# Fitting an antibody Fv to a helical patch of salmonid rapsyn

This site asks a binder to solve two chemical problems at once. It has to cover a largely nonpolar stretch of helix while satisfying the hydroxyls, amides and charges alongside it, which are costly to strip of water. The target is a rapsyn myristoylation/linker region N-terminal domain-containing protein from Salmonidae, possibly just one domain of it.

Target sequence: MGQDQTKQQVEKGLKLYQANQTDKALHVWTKVLEKTSDPGGKFRVLGCLITAHSEMGKYKEMLKVKQRERESPCQIH

Starting Fv: VH: EVQLQQSGAELVKPGASVKLSCKASGYTEPQDFLHWVKQRPGRGLEWIGRIERAFGIIKYNLKFKSKATLTVDKPSSTAYMQLSSLTSEDSAVYYCARRDPGGEGRRTYWGQGTTLTVSS VL: QAVVTQESALTTSPGETVTLTCRSSTGPLQLQVIENWVQEKPRHLFTGLIGGVIIRNPGVPARFSGSLIGNKAALTITGAQTEDEAIYFCALLIGGQFVFGGGTKLTVL

The predicted pose of the binder on its target:
């Protein structure tokens, strides 16, 4: 998923979120996180997921899973 | 300790816009939700919306989506709410309130309120 | 659409136990999405008391406790004190929106 498509899908999720369709927004953003090759877009969508899950009280657990999935198996520091 | 200092009372004419501020001090965590609440006499409290301050992601009460605009200036730790096309129905006390993210530490800290009077 | 209902007024005496209730017009409450009890004292002094129905904010006296009774959120004050005289609001998360109740005026005589 390229930079332009990532931007479009993040904004699609934001429109859903503003319309109080948070579960649908989470599905859109989760797919973006899994498929994007754009580091800036990845950072932005993580912010969206953090915000939405904090509203539902599950943010810390889900973010840890997604960050570990993103950084594994060949972490380079 | 977290403290929320709101801007002073405003007297404005109908049709104008106003920008209210809420400055946080004593802040130790970068990520939280800042809520805005409207209080009118005899009408109770109405939730206007919230902004997540680290990422700037906003949710509005649909009643206020065309009335209120929430922003944050992270360097100054100051949040703003702009109210547009003012009418007498916008005369109220407006509060900002900070709520910790997540489940276990759901503290809520309230500002002192800003009185807005819309009068001709 | 959604309406959150609270008792308009309650009277108690020092040392008594009093329970304030909060219910939604749109159905059963879920513990993990249900919300804040907030105290308003004179001159617009707002203090958060309870979050997530049962989680007391730090610094809030132990006499304040939150619970779920049937389909209602409840705030119980065990051993009410004169300084507890205030207006108490609940706020519920309904359809992604926070909705406040009308507030309960508690008088302690």
């Amino acid at each position: 998923m390229g930079q332009d498509q990532t931007k479009q899908q993040v904004e699609k999720g934001l429109k859903l979120y503003q319309a109080n369709q948070t579960d649908k927004a989470l599905h859109v953003w989760t797919k973006v996180l899994e498929k994007t090759s754009d580091p800036g877009g990845k950072f932005r969508v993580l912010g969206c997921l953090i915000t939405a899950h904090s509203e539902m009280g599950k943010y810390k657990e889900m973010l840890k899973v997604k960050q570990r999935e993103r950084e594994s198996p060949c972490q380079i520091h | 300790e977290v403290q929320l200092q709101q801007s002073g009372a405003e007297l404005v004419k109908p049709g104008a816009s106003v920008k209210l501020s809420c400055k946080a001090s004593g802040y130790t965590e970068p990520q939280d939700f800042l809520h805005w609440v409207k209080q009118r006499p005899g009408r109770g409290l109405e939730w206007i919306g919230r902004i997540e301050r680290a990422f700037g992601i906003i949710k509005y009460n649909l009643k206020f989506k065309s009335k209120a605009t929430l922003t944050v200036d992270k360097p100054s730790s100051t949040a703003y709410m702009q109210l547009s096309s003012l009418t007498s129905e916008d005369s109220a006390v407006y509060y900002c309130a900070r709520r910790d993210p997540g489940g276990e530490g759901r503290r809520t800290y309230w500002g002192q309120g800003t009185t807005l009077t819309v009068s001709s | 659409q959604a309406v959150v209902t609270q008792e308009s007024a309650l009277t108690t005496s020092p040392g008594e136990t009093v329970t304030l209730t909060c219910r939604s017009s749109t159905g059963p409450l879920q513990l993990q999405v249900i919300e804040n009890w907030v105290q308003e004292k004179p001159r617009h002094l707002f203090t958060g008391l309870i979050g997530g129905v049962i989680i007391r904010n730090p610094g809030v006296p132990a006499r304040f406790s939150g619970s779920l009774i049937g389909n209602k959120a409840a705030l119980t004050i065990t051993g009410a004190q004169t300084e507890d005289e205030a207006i108490y609001f609940c706020a519920l998360l309904i359809g992604g929106q926070f909705v406040f109740g009308g507030g309960t005026k508690l008088t302690v005589l």

All structures and binding effects here are computed predictions; none is measured. Numbering is sequential along each chain. H: and L: mark the binder's heavy and light chains, and target residues have no prefix.

At the start, H:F55 lies against F43, G47 and I50, H:I57 against Y17, C48 and T51, and H:F33 against T51 and S54. H:R50 and H:K59 both form salt bridges with E55, and L:Q97 hydrogen-bonds to N20. Each variant is built on the best design so far, the incumbent, and compared with it.

## 1. H:R50->V and L:L93->Y

The H:R50->V, L:L93->Y variant shows better predicted binding and becomes the incumbent. In CDR-H2, valine gives up the arginine's salt bridge to E55 and hydrogen bond to Y17. In CDR-L3, where leucine only grazes E55, tyrosine rests against it and hydrogen-bonds to both E55 and T22. The pose shifts, and E55 in effect trades a charged partner for a neutral one.

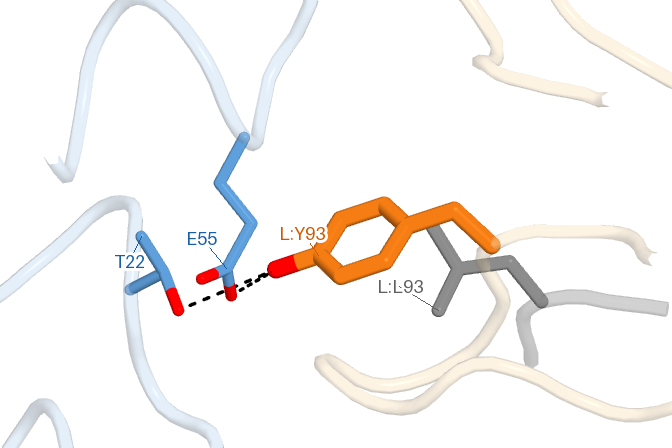
L:L93->Y beside T22 and E55, with the old side chain gray, the new one orange and target residues blue. Dashes in these pictures mark polar contacts in a single prediction; some don't hold up in repeat predictions, and the text doesn't count them.

## 2. H:V50->R

Here the reversion H:V50->R is examined. Predicted binding is diminished by it, so valine stays. Arginine recovers its bonds to Y17 and E55, but the pose moves, costing H:K59 its hydrogen bond to T22 and H:F55 its backbone bond to R44. New contacts with I50 and Q18 apparently do not compensate. With H:K59 and L:Y93 already serving E55, another partner may simply crowd it.

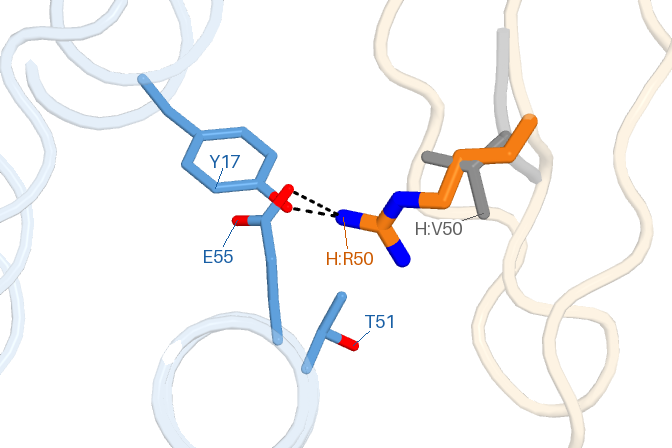
H:V50->R with Y17, T51 and E55.

## 3. L:I34->V and L:G96->T

The predicted effect of L:I34->V with L:G96->T is strongly negative. L:I34 in CDR-L1 has no steady target contact, while L:G96 in CDR-L3 skims N20, T22 and E55. The variant has no reliable pose. A branched threonine may not fit where glycine sits, though either mutation could contribute.

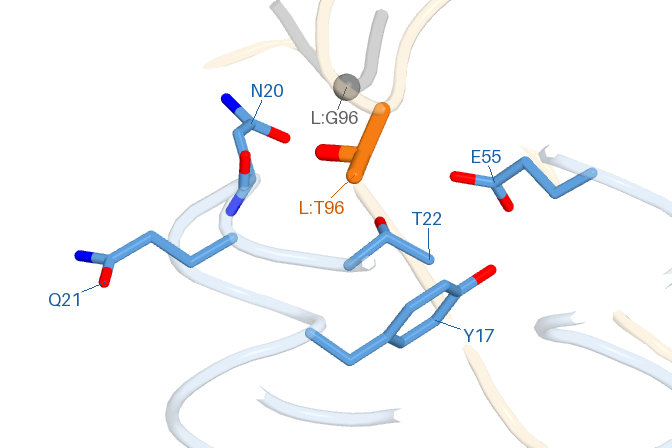
L:G96->T laid onto the incumbent's pose, near N20, T22 and E55.

## 4. H:K59->G and L:Q97->L

The H:K59->G, L:Q97->L variant shows far poorer predicted binding and cannot be placed with confidence. In the incumbent, H:K59 lies along Y17, hydrogen-bonds to T22 and pairs with E55, none of which glycine can reproduce. Leucine meanwhile removes the amide next to N20. Both losses are plausible causes.

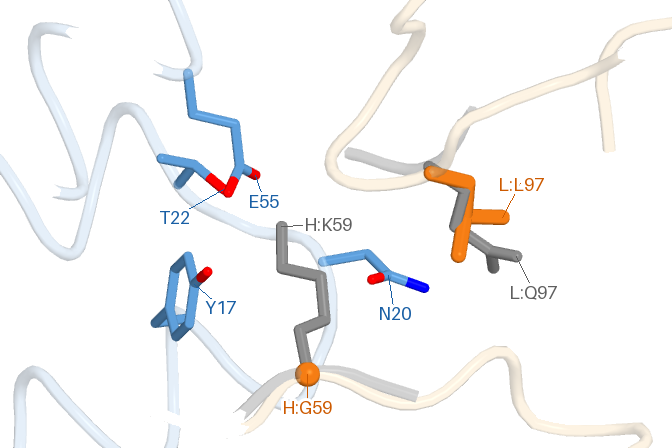
H:K59->G and L:Q97->L laid onto the incumbent's pose, with Y17, N20, T22 and E55.

## 5. L:Y93->N and L:G96->L

Here L:Y93->N and L:G96->L are examined. Predicted binding is greatly diminished by them, and no convincing complex emerges. Asparagine is polar but probably too short to reach T22 and E55 as tyrosine does, and leucine adds bulk beside those same residues.

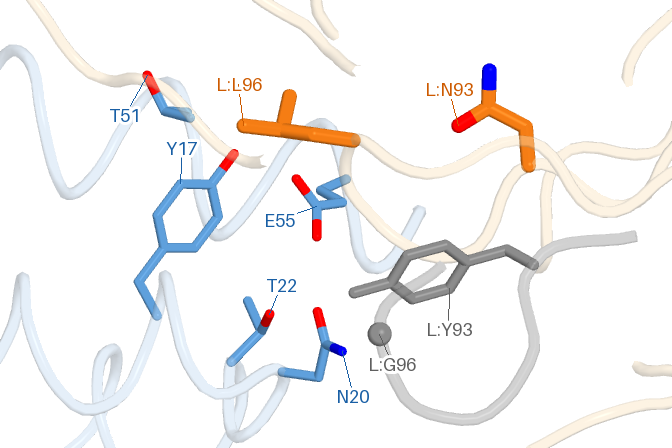
L:Y93->N and L:G96->L laid onto the incumbent's pose, near N20, T22 and E55.

## 6. H:R106->G

The predicted effect of H:R106->G is negative. This CDR-H3 arginine only brushes G57, and glycine makes no steady contact. Elsewhere, the backbone bond from H:F55 to R44 disappears. A more flexible loop might alter how the Fv sits, but the local contacts explain little.

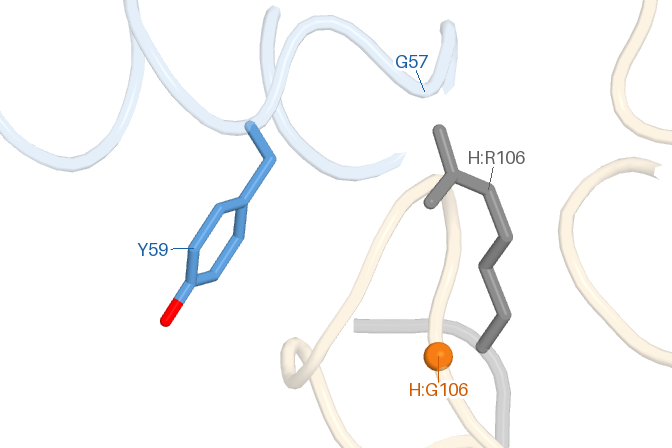
H:R106->G near G57 and Y59.

## 7. H:K59->R and H:E104->I

The H:K59->R, H:E104->I variant shows much poorer predicted binding, with no dependable pose. Arginine keeps the charge, but its broad guanidinium may not fit among Y17, T22 and E55 as lysine does. H:E104 in CDR-H3 has no steady target contact, though replacing it could still disturb the loop.

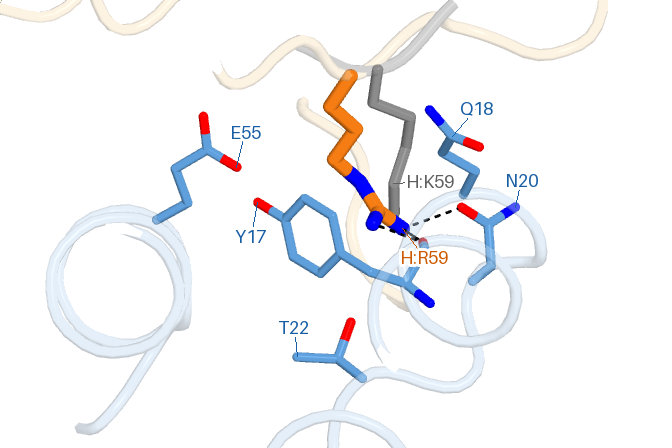
H:K59->R with Y17, N20, T22 and E55.

## 8. H:F55->L and H:I57->V

Here H:F55->L and H:I57->V are examined. Predicted binding is sharply diminished by them, leaving the pose unresolved. In the incumbent, these CDR-H2 residues cover F43 and G47, and Y17, C48 and T51, respectively. Both replacements are hydrophobic but smaller, which suggests that this surface needs filling as well as nonpolar character.

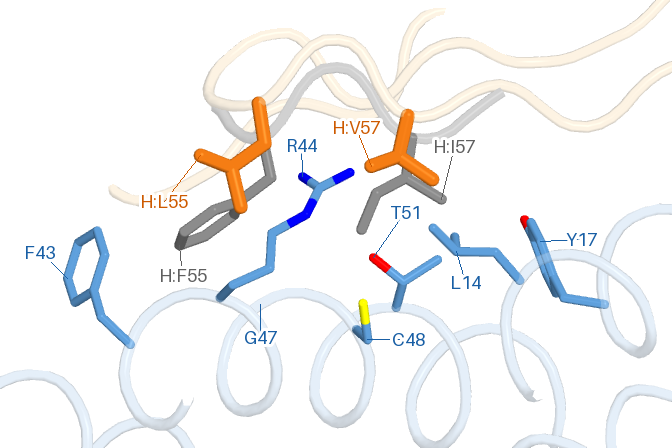
H:F55->L and H:I57->V laid onto the incumbent's pose, with Y17, F43, G47, C48 and T51.

## 9. L:G96->A

The predicted effect of L:G96->A is strongly negative. A single methyl group near N20, T22 and E55 is enough to lose a credible pose. Either there is no room for a side chain, or the loop needs a backbone conformation that favors glycine. Either reading could also account for variants 3 and 5.

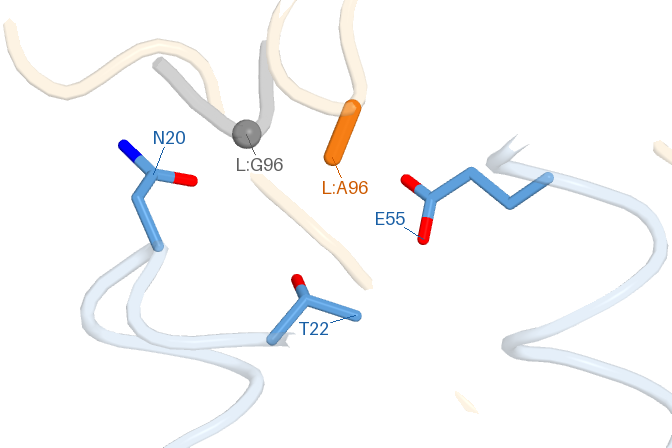
L:G96->A beside N20, T22 and E55.

## 10. H:I58->N and H:K59->T

The H:I58->N, H:K59->T variant shows far poorer predicted binding and no well-defined placement. H:I58 has only glancing contact with Y17 and Q18, so the likelier cost is threonine's lack of the reach and charge that let lysine engage T22 and E55. This remains an inference, since H:K59 has not been mutated alone.

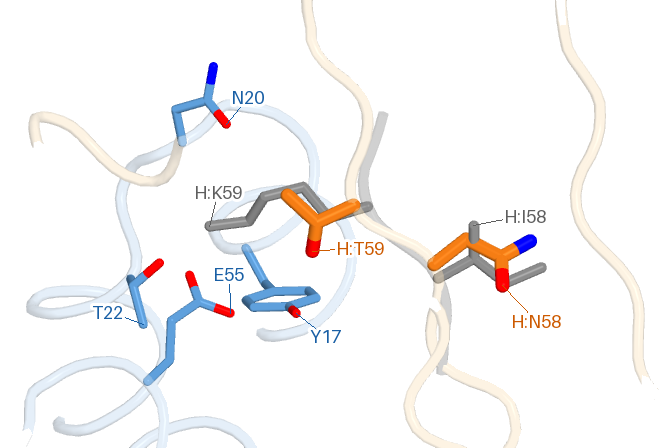
H:I58->N and H:K59->T laid onto the incumbent's pose, with Y17, N20, T22 and E55.

## 11. H:G102->L and L:Q32->G

Here H:G102->L and L:Q32->G are examined. Predicted binding is enhanced by them, and both enter the incumbent. The CDR-H3 leucine just reaches L63, where glycine has no steady contact. Position L:32 in CDR-L1 grazes M56 before and after. Such small contact changes do not explain the gain or show which mutation supplies it.

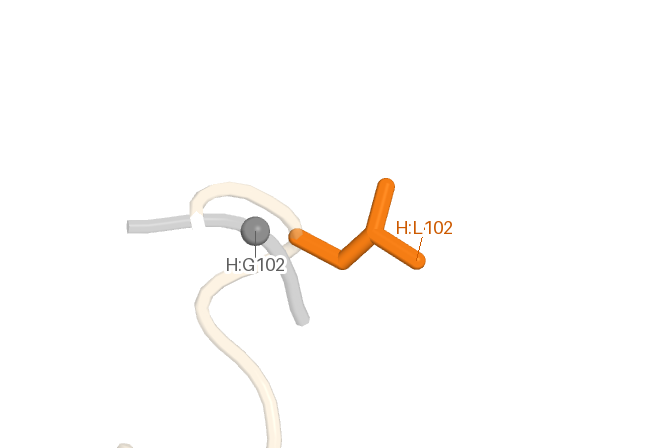
H:G102->L, with no target residue close enough to draw.

## 12. H:G105->D

The predicted effect of H:G105->D is negative. Neither residue touches the target steadily, so the contacts offer no explanation. Aspartate might restrict CDR-H3 or repel the neighboring H:E104.

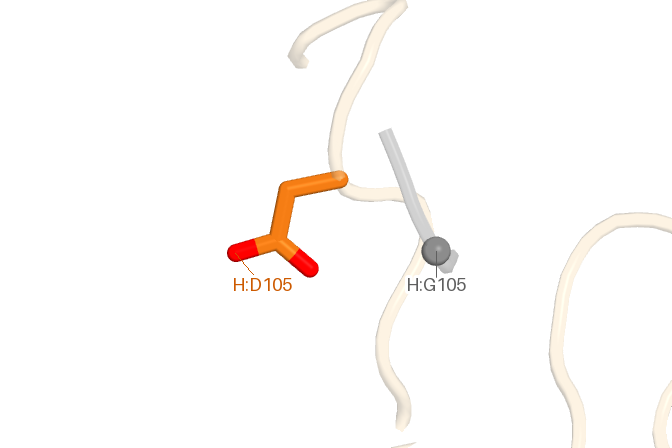
H:G105->D, with the old binder laid onto the new pose and no target residue close enough to draw.

## 13. H:Q31->Y and H:I57->L

The H:Q31->Y, H:I57->L variant shows much poorer predicted binding. In CDR-H1, tyrosine replaces a residue with no steady contact, lies against G47, I50 and E69, and hydrogen-bonds to E69. Leucine keeps L14, Y17 and C48 but exchanges T51 for W29. A larger contact surface is evidently no guarantee of a better fit.

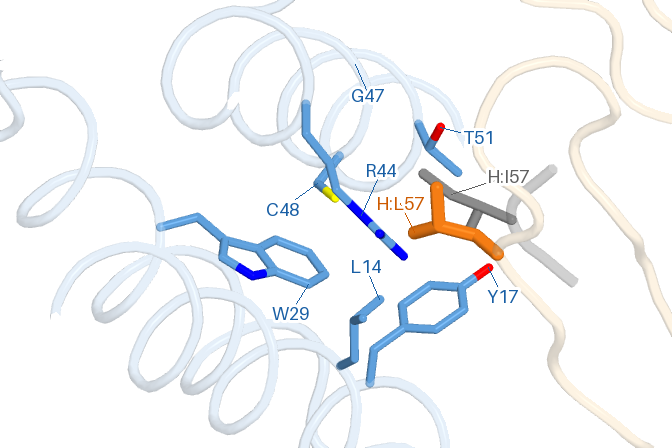
H:I57->L with L14, Y17, W29, C48 and T51.

## 14. L:Q97->L

Here L:Q97->L is examined alone. Predicted binding is greatly diminished by it. Leucine still touches N20, and H:Q31 even gains a hydrogen bond to K66, so the contacts do not account for the drop. The exposed amide of N20 probably prefers a polar neighbor. This mutation may also explain part of variant 4.

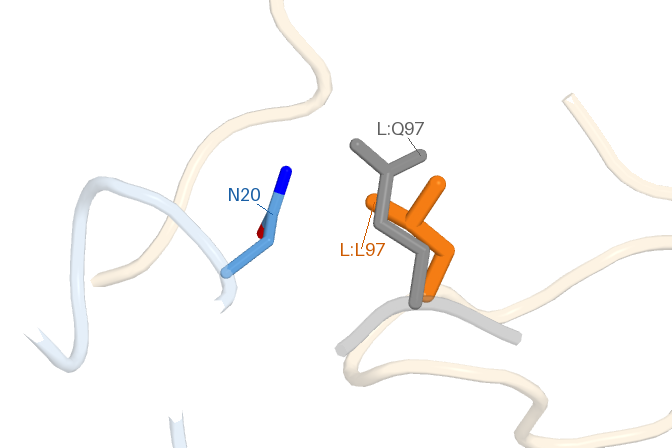
L:Q97->L next to N20.

## 15. H:F55->D and L:Y93->S

The predicted effect of H:F55->D with L:Y93->S is strongly negative, and the pose becomes uncertain. Aspartate puts a charge where a ring covers F43, G47 and I76. Serine keeps a hydroxyl but lacks the ring that contacts E55 and M56 and carries that hydroxyl out to T22. Their separate costs are unknown.

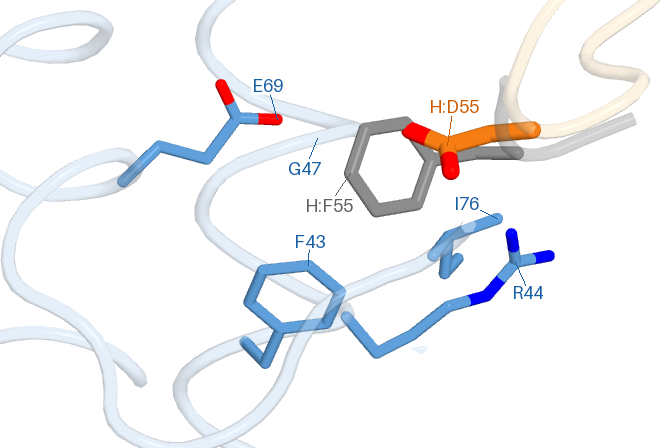
H:F55->D laid onto the incumbent's pose, with F43, R44, G47 and I76.

## 16. H:I57->L

The H:I57->L variant shows poorer predicted binding. Leucine retains Y17, C48 and T51 but loses L14, while H:E52 picks up T51. The two side chains are isomers, so isoleucine's branching probably suits this groove better. The larger drop in variant 13 suggests that H:Q31->Y adds a cost of its own there.

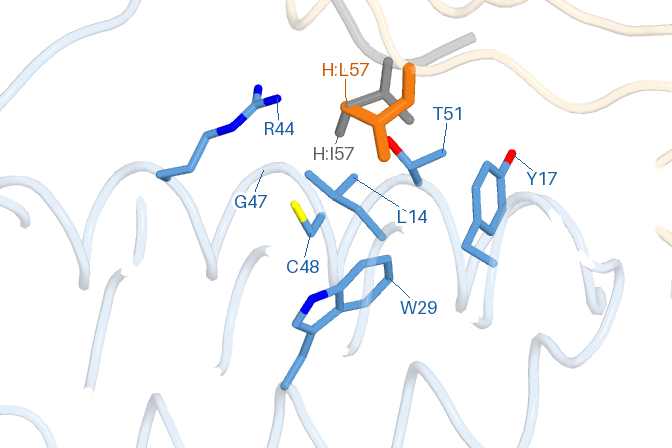
H:I57->L among L14, Y17, C48 and T51.

## 17. H:P101->I

Here H:P101->I is examined. Predicted binding is enhanced by it, making this the incumbent. Proline in CDR-H3 only brushes M62, whereas isoleucine settles against both I50 and M62. L:I34 also gains contact with E55. Burying more of this nonpolar patch is the likely benefit, though releasing proline's backbone constraint could help too.

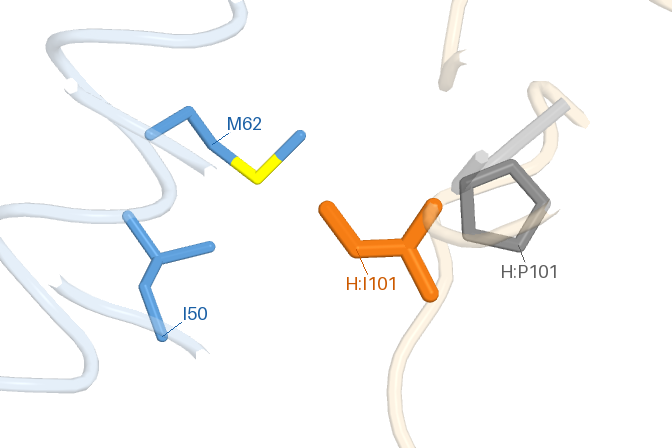
H:P101->I with I50 and M62.

## 18. H:I57->L and H:I101->L

The predicted effect of H:I57->L with H:I101->L is negative, so both isoleucines stay. H:L57 gains L14 but loses Y17, and H:L101 keeps M62 but trades I50 for K66. H:I58 loses its backbone bond to Q18, while H:K59 gains contact with N20. Since H:I57->L is already unfavorable alone, the effect of leucine at H:101 remains open.

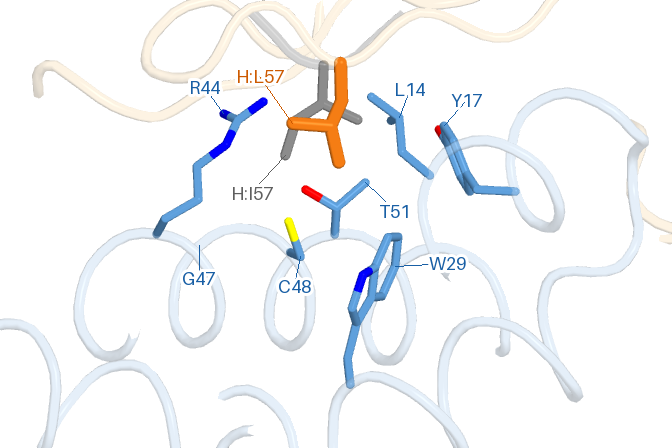
H:I57->L with L14, Y17, C48 and T51.

## The resulting design

Variant 17 is the overall best, carrying H:R50->V, H:P101->I, H:G102->L, L:Q32->G and L:L93->Y. Its predicted binding is far better than the start's, and its modelled interface is moderately confident.

Final sequence: VH: EVQLQQSGAELVKPGASVKLSCKASGYTEPQDFLHWVKQRPGRGLEWIGVIERAFGIIKYNLKFKSKATLTVDKPSSTAYMQLSSLTSEDSAVYYCARRDILGEGRRTYWGQGTTLTVSS VL: QAVVTQESALTTSPGETVTLTCRSSTGPLQLGVIENWVQEKPRHLFTGLIGGVIIRNPGVPARFSGSLIGNKAALTITGAQTEDEAIYFCALYIGGQFVFGGGTKLTVL

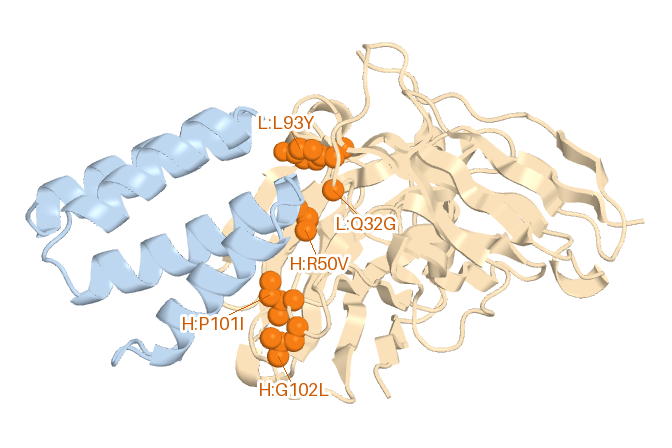
The whole final complex, target pale blue and binder pale orange, with side chains that differ from the start as orange spheres.

## What this target wants

On the nonpolar surface, the predictions favor close-fitting hydrophobic residues: H:I57 against Y17, C48 and T51, and H:I101 across I50 and M62. They also support an aromatic H:F55 over F43, G47 and I76, although it is only tested alongside other mutations.

Around N20, T22 and E55, they favor lysine at H:59 and tyrosine at L:93, with the same caveat. Single mutations support glutamine at L:97, glycine at L:96 and valine over arginine at H:50. In CDR-H3, H:G105 and H:R106 are worth keeping.

The changes to avoid, on these predictions, are a side chain at L:96, leucine at L:97 or H:57, shrinking the residues that carry the interface, and crowding E55 with a second positive charge.